Biochemist: The target is a bacterial DUF2190 family protein: MTALTESRYTRHREGTVTAHKVKGSTQIFKGGIVCADSTGHAVPGSDTAGQTFIGVAIEDADNSSGSDGDVNVRVMARGVFSFAKGGSITQADLGQPLYIVDDQTVAVVSTVTNDIQAGRLEGFDGTDVWLRIDLH

The starting design is an 81-residue minibinder: SEEERMRRLFEIFLELLGKSMEDYEQAVIEFFGLEELDEELQIAFEMQYDGFMKAASYGNREIMRDIIEALFEIAMEYIYN

Modelled complex:
């Protein structure tokens, strides 16, 4: 029998959740912003030259005692997530890019040095902002 | 249309306010015609569900809708791409 007799789902791409080698001596926490550093290893996101945003950690990854690549972290590269504000972010900024301050904080371009974009501002709640992430 | 389906999914989530995450999970399974959520889609659902509940606690209907649109797009891409 070669035809389906019931529903299934079929995975076509490796899109929304991707795995990355973690830098040595590094710990990443679930829910944190994750970047690739200049050597292509996953680190907690920060306003650091050479970093590229790669997603939000879906799991803890503890490579604090290891070498480069001894541990992987899976990240989610799409979704809407809340983070702390770095400095002033106002209604006038709605829909604009937001940039990484640290692994739980984002800001508008005037507040950061290295302009590492994590996504776009979707809205506000309490002291937090909502960030839309949609990596290509 | 996909816009109508997104709106319907958002309406389902609104109807389920106050219910368990398991009720929402089952609604997603039924909505997309699945047998179950695999690990990756389950993780995406849980993270967006957490966001939806946080937005709901502030009464932020626009963000609640945006989260459902993101979940819908994630699910469609995962299932069909």
């Amino acid at each position: 029998m070669t035809a389906l007799t019931e529903s299934r789902y079929t995975r076509h791409r490796e899109g929304t959740v991707t795995a990355h080698k973690v830098k040595g001596s590094t710990q990443i926490f679930k829910g944190g912003i994750v970047c690739a550093d200049s050597t292509g290893h996953a680190v907690p996101g920060s306003d650091t030259a050479g970093q590229t945003f790669i997603g939000v950690a879906i799991e803890d990854a503890d490579n604090s005692s290891g070498s480069d690549g001894d541990v992987n972290v899976r990240v989610m590269a799409r979704g809407v997530f809340s983070f702390a504000k770095g400095g002033s972010i106002t209604q006038a900024d709605l829909g604009q890019p937001l940039y990484i301050v640290d692994d739980q904080t984002v800001a508008v371009v005037s507040t950061v040095t290295n302009d590492i974009q994590a996504g776009r501002l979707e809205g506000f709640d309490g002291t937090d902002v909502w960030l839309r992430i949609d990596l290509h | 249309s996909e816009e109508e389906r997104m709106r319907r999914l958002f309406e389902i989530f609104l109807e389920l306010l106050g219910k368990s995450m398991e009720d929402y999970e089952q609604a997603v399974i039924e909505f997309f015609g699945l047998e179950e959520l695999d690990e990756e889609l389950q993780i995406a659902f849980e993270m967006q569900y957490d966001g939806f509940m946080k937005a709901a606690s502030y009464g932020n209907r626009e963000i609640m809708r945006d989260i459902i649109e993101a979940l819908f797009e994630i699910a469609m891409e995962y299932i069909y791409n």

Where does it sit?

Structural biologist: Its third and fourth helices cover a site made mostly of strands. The target offers hydrophobic I58, M76, F81 and W130, bordered by basic R74 and R78 and acidic E122 and D125. All structures and outcomes here are computed, with no experimental confirmation.

Biochemist: The best design so far is our reference. In the first trial, is the variant with E35Q and I63E worse at binding?

Structural biologist: Yes, it is predicted to be far worse, with no reliable placement. Binder I63 packs against target E122 and W130, so glutamate probably loses hydrophobic contact and brings like charges together. Binder E35 has no steady contact, but its swap could contribute.

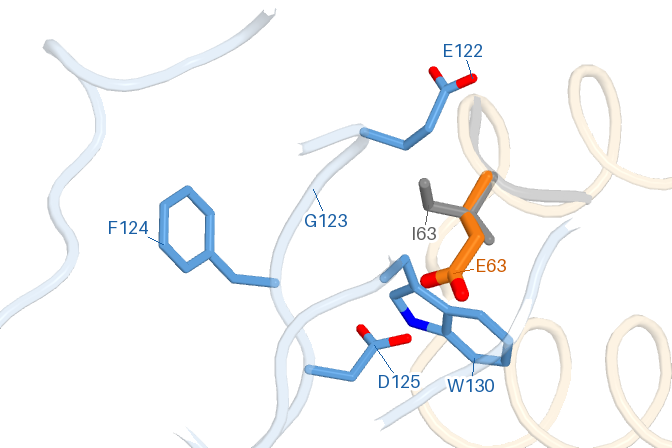
I63E overlaid on the reference pose near target E122 and W130, with the old side chain gray, the new orange and target residues blue. Throughout, dashed lines are the polar contacts of just the one model drawn; the text counts only contacts that most of the models share.

Biochemist: With Q48F and I74F, would the binder hold on more firmly?

Structural biologist: No, far less firmly in the prediction, which finds no convincing pose. Binder Q48 hydrogen-bonds to the target's V80 backbone, which a phenylalanine side chain cannot do. Binder I74 rests against target T16 and R78, and either swap could be responsible.

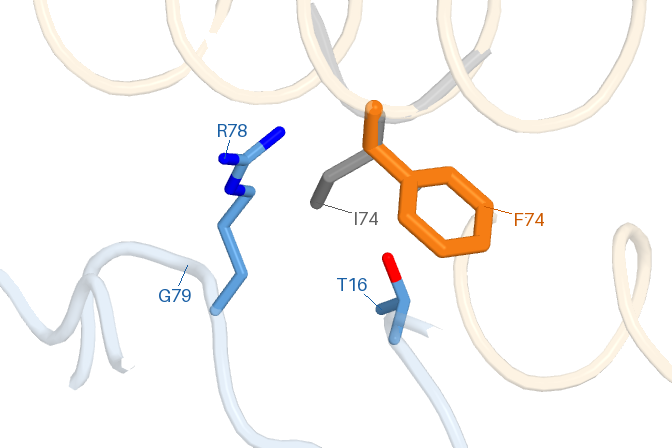
I74F overlaid on the reference pose near target T16, R78 and G79.

Biochemist: Is A44Y likely to reinforce the interaction?

Structural biologist: No, it is expected to undermine it severely. Binder A44 just grazes target M76, and the variant has no dependable pose, suggesting too little room for tyrosine.

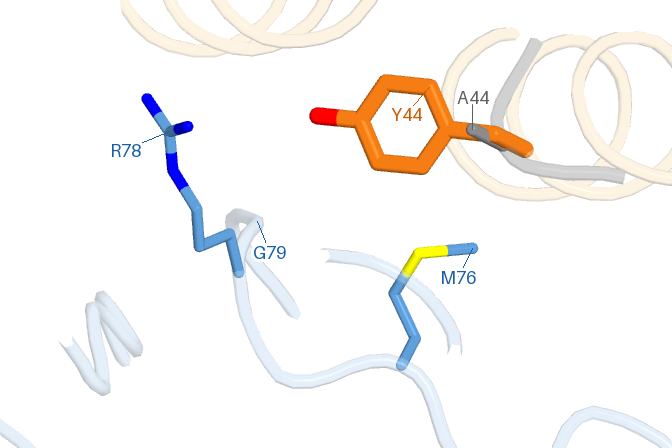
A44Y near target M76, R78 and G79.

Biochemist: Should I expect I63F to leave binding intact, or change it?

Structural biologist: Expect a large change for the worse. No trustworthy pose emerges, perhaps because a rigid ring fits poorly where isoleucine meets target E122 and W130.

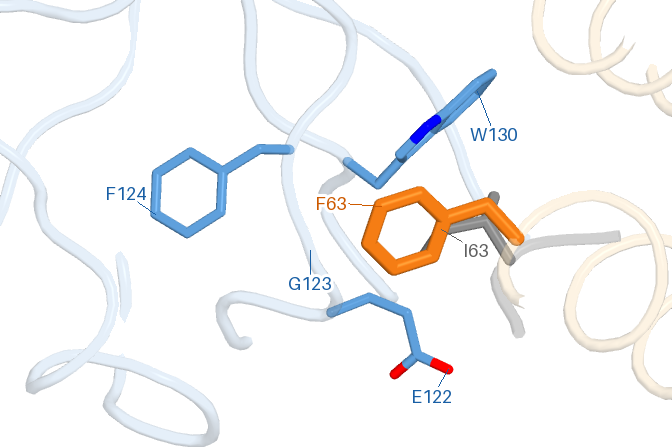
I63F near target E122 and W130.

Biochemist: How does binding shift, if at all, with M47F and I74F?

Structural biologist: Predicted binding shifts upward, making this the reference. Binder F47 keeps methionine's contacts with target I58, M76 and F81 and adds K30 and G31. Binder F74 retains target T16 and R78 and adds V17 and M76. The rings plausibly cover this largely hydrophobic patch better, though neither earns sole credit.

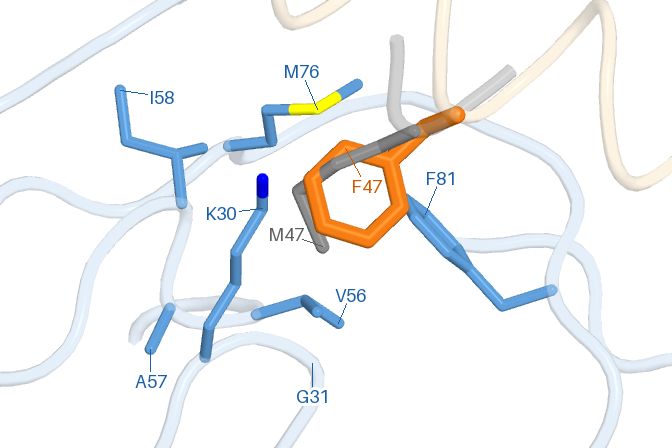
M47F among target K30, G31, I58, M76 and F81.

Biochemist: I63M would impair recognition of the target. True?

Structural biologist: True, modelled recognition is badly impaired, and the placement becomes uncertain. Flexible methionine may replace isoleucine poorly against target E122 and W130, at least in this background.

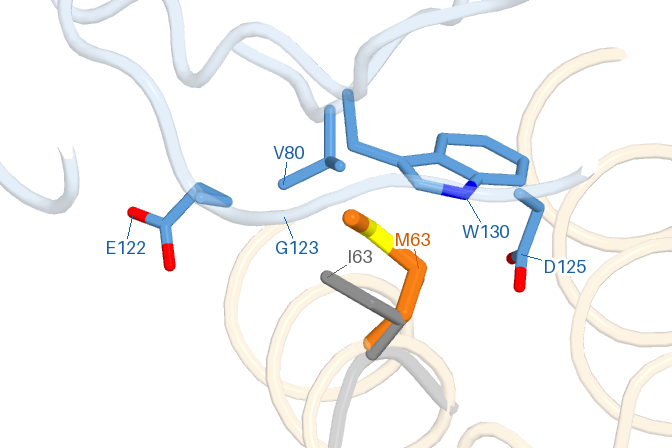
I63M overlaid on the reference pose near target E122 and W130.

Biochemist: Is the variant with Y58F and N60A worse than the reference?

Structural biologist: Yes, far worse by prediction, without a credible pose. Binder Y58 lies against target D125 and G126, while binder N60 hydrogen-bonds to target D125 and the F124 backbone. Losing those bonds is a plausible cause, though tyrosine's hydroxyl goes too.

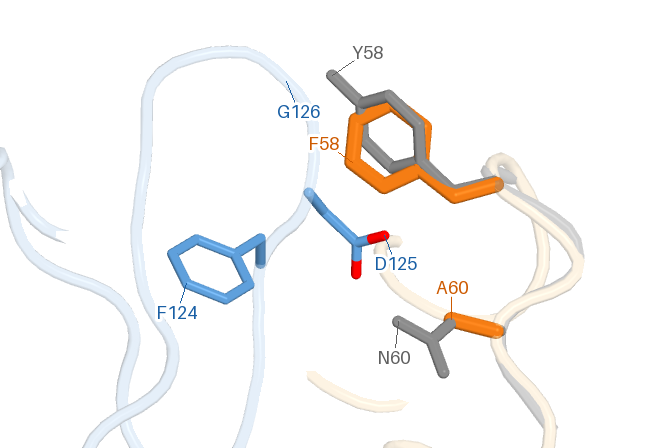
Y58F and N60A overlaid on the reference pose near target F124, D125 and G126.

Biochemist: Would I63M with D66R give a firmer hold?

Structural biologist: Yes, the computed hold is firmer, and both swaps enter the reference. Binder D66 puts negative charge beside target E122, whereas arginine forms a salt bridge there, plus a backbone hydrogen bond with target R132. Binder M63 keeps isoleucine's partners. Since I63M alone does badly, D66R appears to drive the gain.

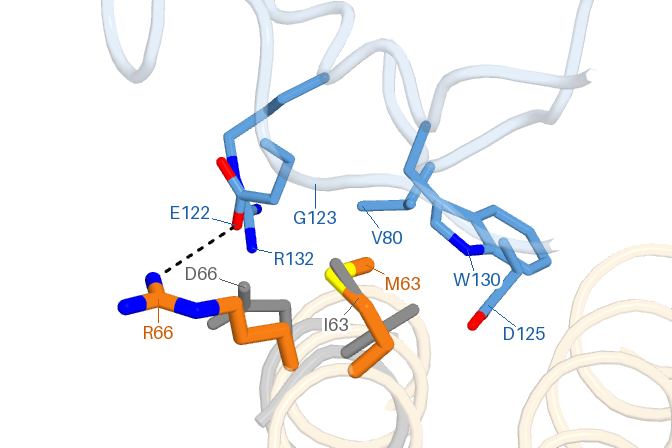
I63M and D66R near target E122, W130 and R132.

Biochemist: Are M63Y and E77N likely to strengthen the interaction?

Structural biologist: No, they are predicted to weaken it greatly, leaving no clear pose. Tyrosine may crowd target E122 and W130, where methionine fits, and asparagine cannot keep binder E77's salt bridge to target R78. Their effects aren't separable.

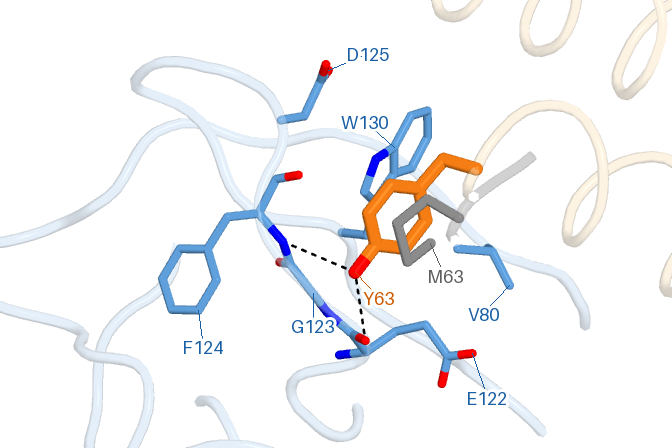
M63Y near target E122 and W130.

Biochemist: Do Y58F and R66D leave binding intact?

Structural biologist: No, predicted binding becomes much worse, and the pose is unreliable. Aspartate presumably turns the salt bridge with target E122 back into repulsion, although altering the ring against target D125 and G126 may also matter.

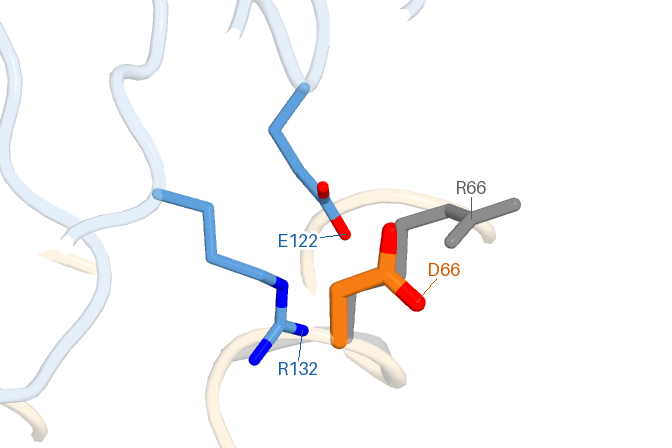
R66D near target E122 and R132.

Biochemist: Which way, if either, does binding move with G51S and N81Q?

Structural biologist: Upward in the prediction, so both are carried forward. Binder G51 only brushes target W130, while serine packs against it and hydrogen-bonds to the target's V80 backbone. Binder residue 81 makes only glancing contact either way, so serine is the likelier contributor, though this trial doesn't isolate it.

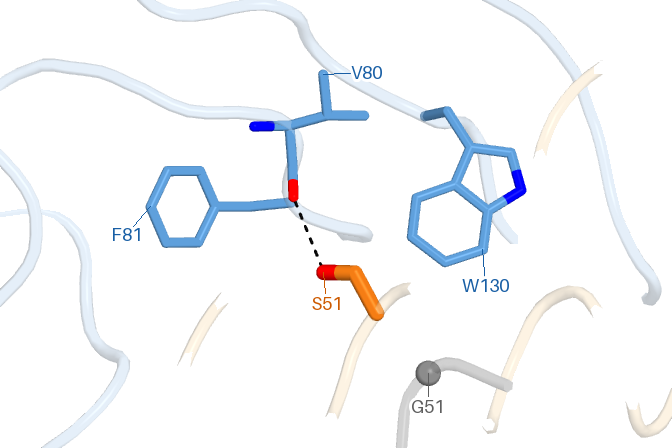
G51S near target V80, F81 and W130.

Biochemist: Y80N would impair recognition. Is that true?

Structural biologist: True, computed recognition suffers greatly. Neither side chain touches the target steadily, so direct contacts don't explain it. Binder E77 loses its salt bridge to target R13, hinting at an indirect effect.

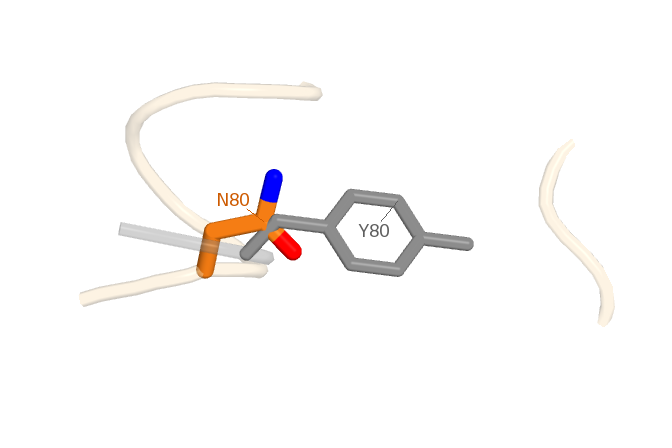
Y80N, with the old binder overlaid on the new pose and no target residue close enough to draw.

Biochemist: Does the Y78D variant bind worse than the reference?

Structural biologist: No, it is predicted to bind better, and becomes the reference. Binder Y78 packs against and hydrogen-bonds to target R11, while aspartate has no steady partner. The contacts leave this gain unexplained.

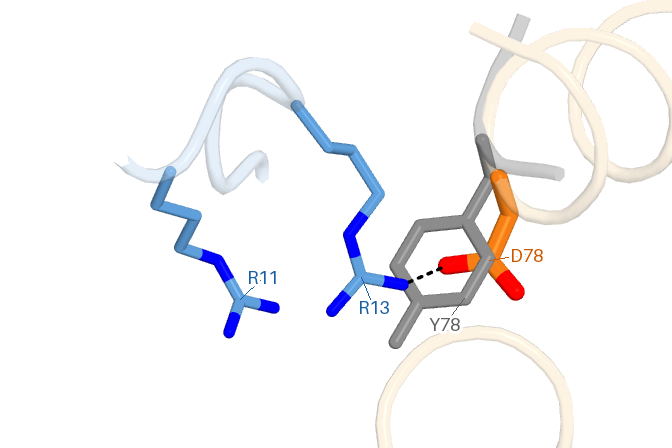
Y78D near target R11 and R13.

Biochemist: Would the binder grip more firmly with A70L?

Structural biologist: No, much less firmly, as modelled. Alanine skims target V80 and R132. Leucine packs against target G79 and V80, but binder I43 and F47 both lose target M76. The added bulk may push the binder off a more valuable patch.

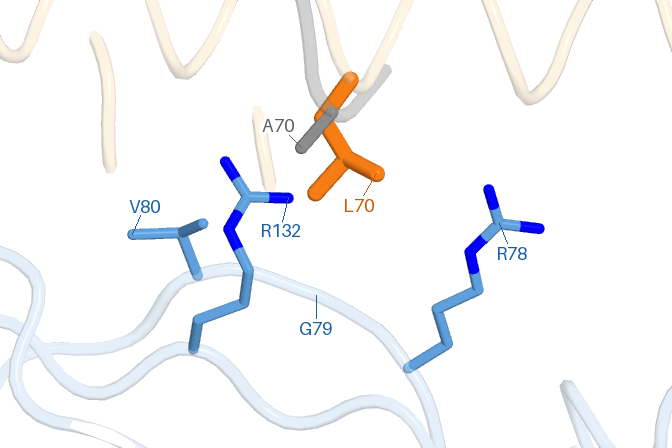
A70L near target G79, V80 and R132.

Biochemist: Is the interaction likely to be reinforced by A55G and A70P?

Structural biologist: No, the prediction has it heavily undermined, with no settled pose. Glycine removes the methyl group touching target W130, and proline may distort the binder's fourth helix near target V80. Both tend to destabilize helices.

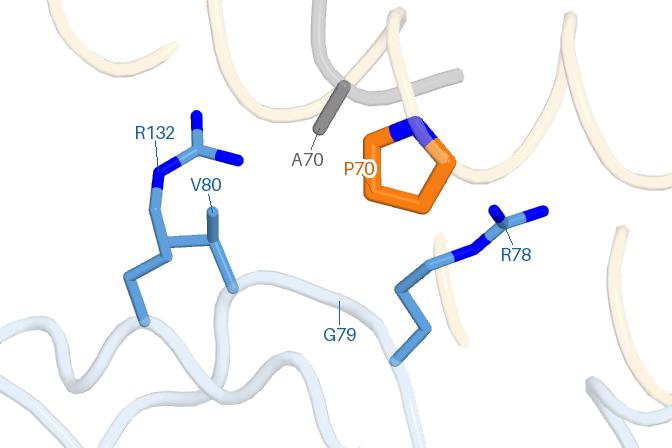
A70P near target G79, V80 and R132.

Biochemist: Should I expect A55V and R66V to change binding?

Structural biologist: Yes, expect it to be far worse. Binder V55 still meets target W130, but binder V66 hardly reaches target E122 and loses the salt bridge. That loss is the more evident suspect, without being isolated.

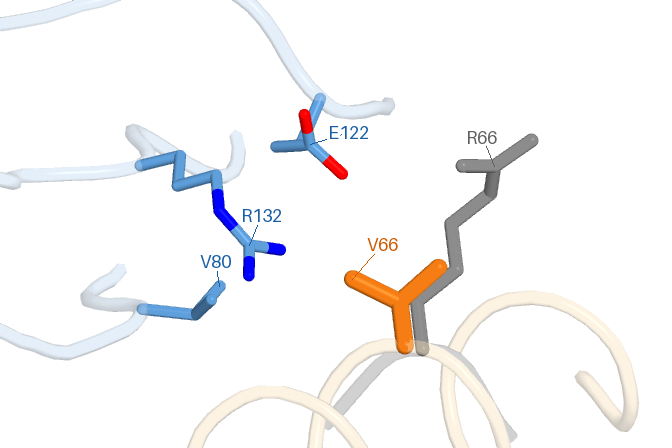
R66V near target V80, E122 and R132.

Biochemist: Can you tell me how binding shifts with Q48N and Y58F?

Structural biologist: Predicted binding shifts sharply downward. Binder F58 keeps target D125 and G126, but the shorter binder N48 loses target G79 and the hydrogen bond to the V80 backbone. Binder S51 loses its bond there too. Glutamine's reach seems important, although Y58F is never tested alone.

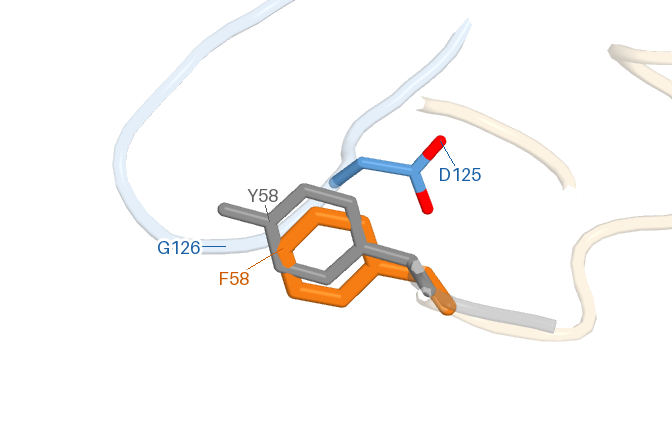
Y58F near target D125 and G126.

Biochemist: E77R with Q81W would impair recognition. True?

Structural biologist: True, and severely, by prediction. Binder E77's salt bridge with target R78 gives way to two neighboring positive charges, a likely penalty. Binder W81 finds no steady contact where glutamine grazes target H12 and R13, and its share is unknown.

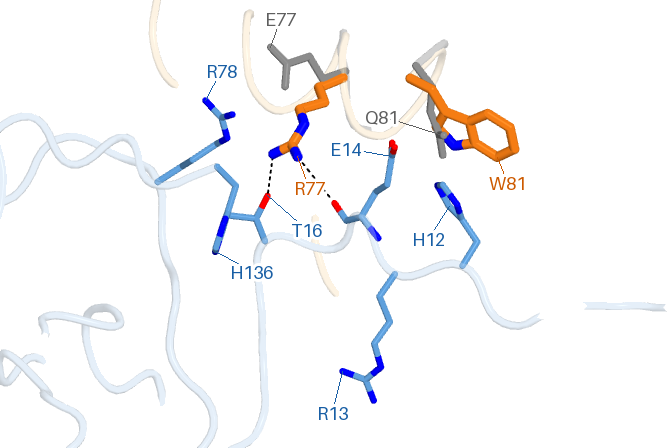
E77R and Q81W near target H12, R13 and R78.

Biochemist: Is the S51G variant worse at binding than the reference?

Structural biologist: Yes, it is computed to be far worse. Glycine loses the hydrogen bond to the target's V80 backbone and most contact with target W130. This lone reversal supports serine's part in the earlier gain.

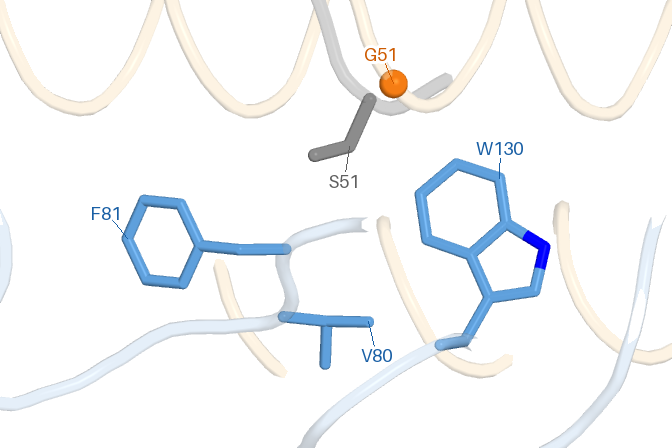
S51G near target V80, F81 and W130.

Biochemist: Which design comes out best overall?

Structural biologist: The one carrying M47F, G51S, I63M, D66R, I74F, Y78D and N81Q, predicted to bind far better than the start, with a confidently modelled interface: SEEERMRRLFEIFLELLGKSMEDYEQAVIEFFGLEELDEELQIAFEFQYDSFMKAASYGNREMMRRIIEALFEFAMEDIYQ

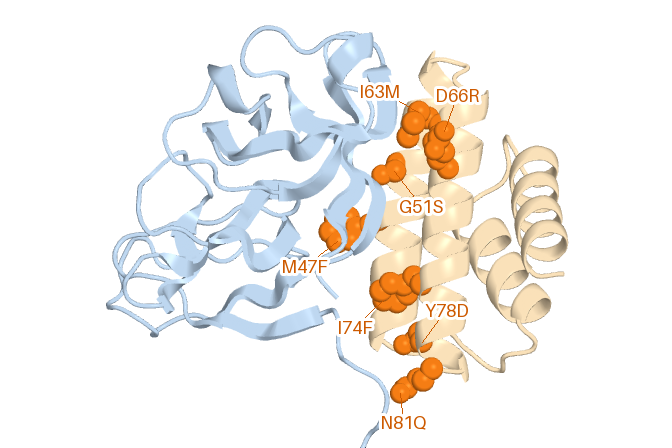
The final complex, with the target pale blue, the binder pale orange and side chains differing from the start as orange spheres.

Biochemist: So what does this target want from a binder?

Structural biologist: The predictions favor hydrophobic cover around target M76, supplied by binder I43, F47 and F74, and around target W130, supplied by binder A55, M63 and I67. They favor polar side chains that reach the target's backbone: binder Q48 and S51 at target V80, and binder N60 at target F124. Charges should be complementary, with binder R66 facing target E122, a pairing that binder M63 appears to need. Binder E39, K54 and E77 likewise meet target R74, D128 and R78, respectively.

On the binder, they disfavor bulk at 44 and 70, aromatic rings at 63, glycine at 51 and, for unclear reasons, asparagine at 80. Paired swaps also suggest avoiding helix breakers and like charges beside target E122 or R78.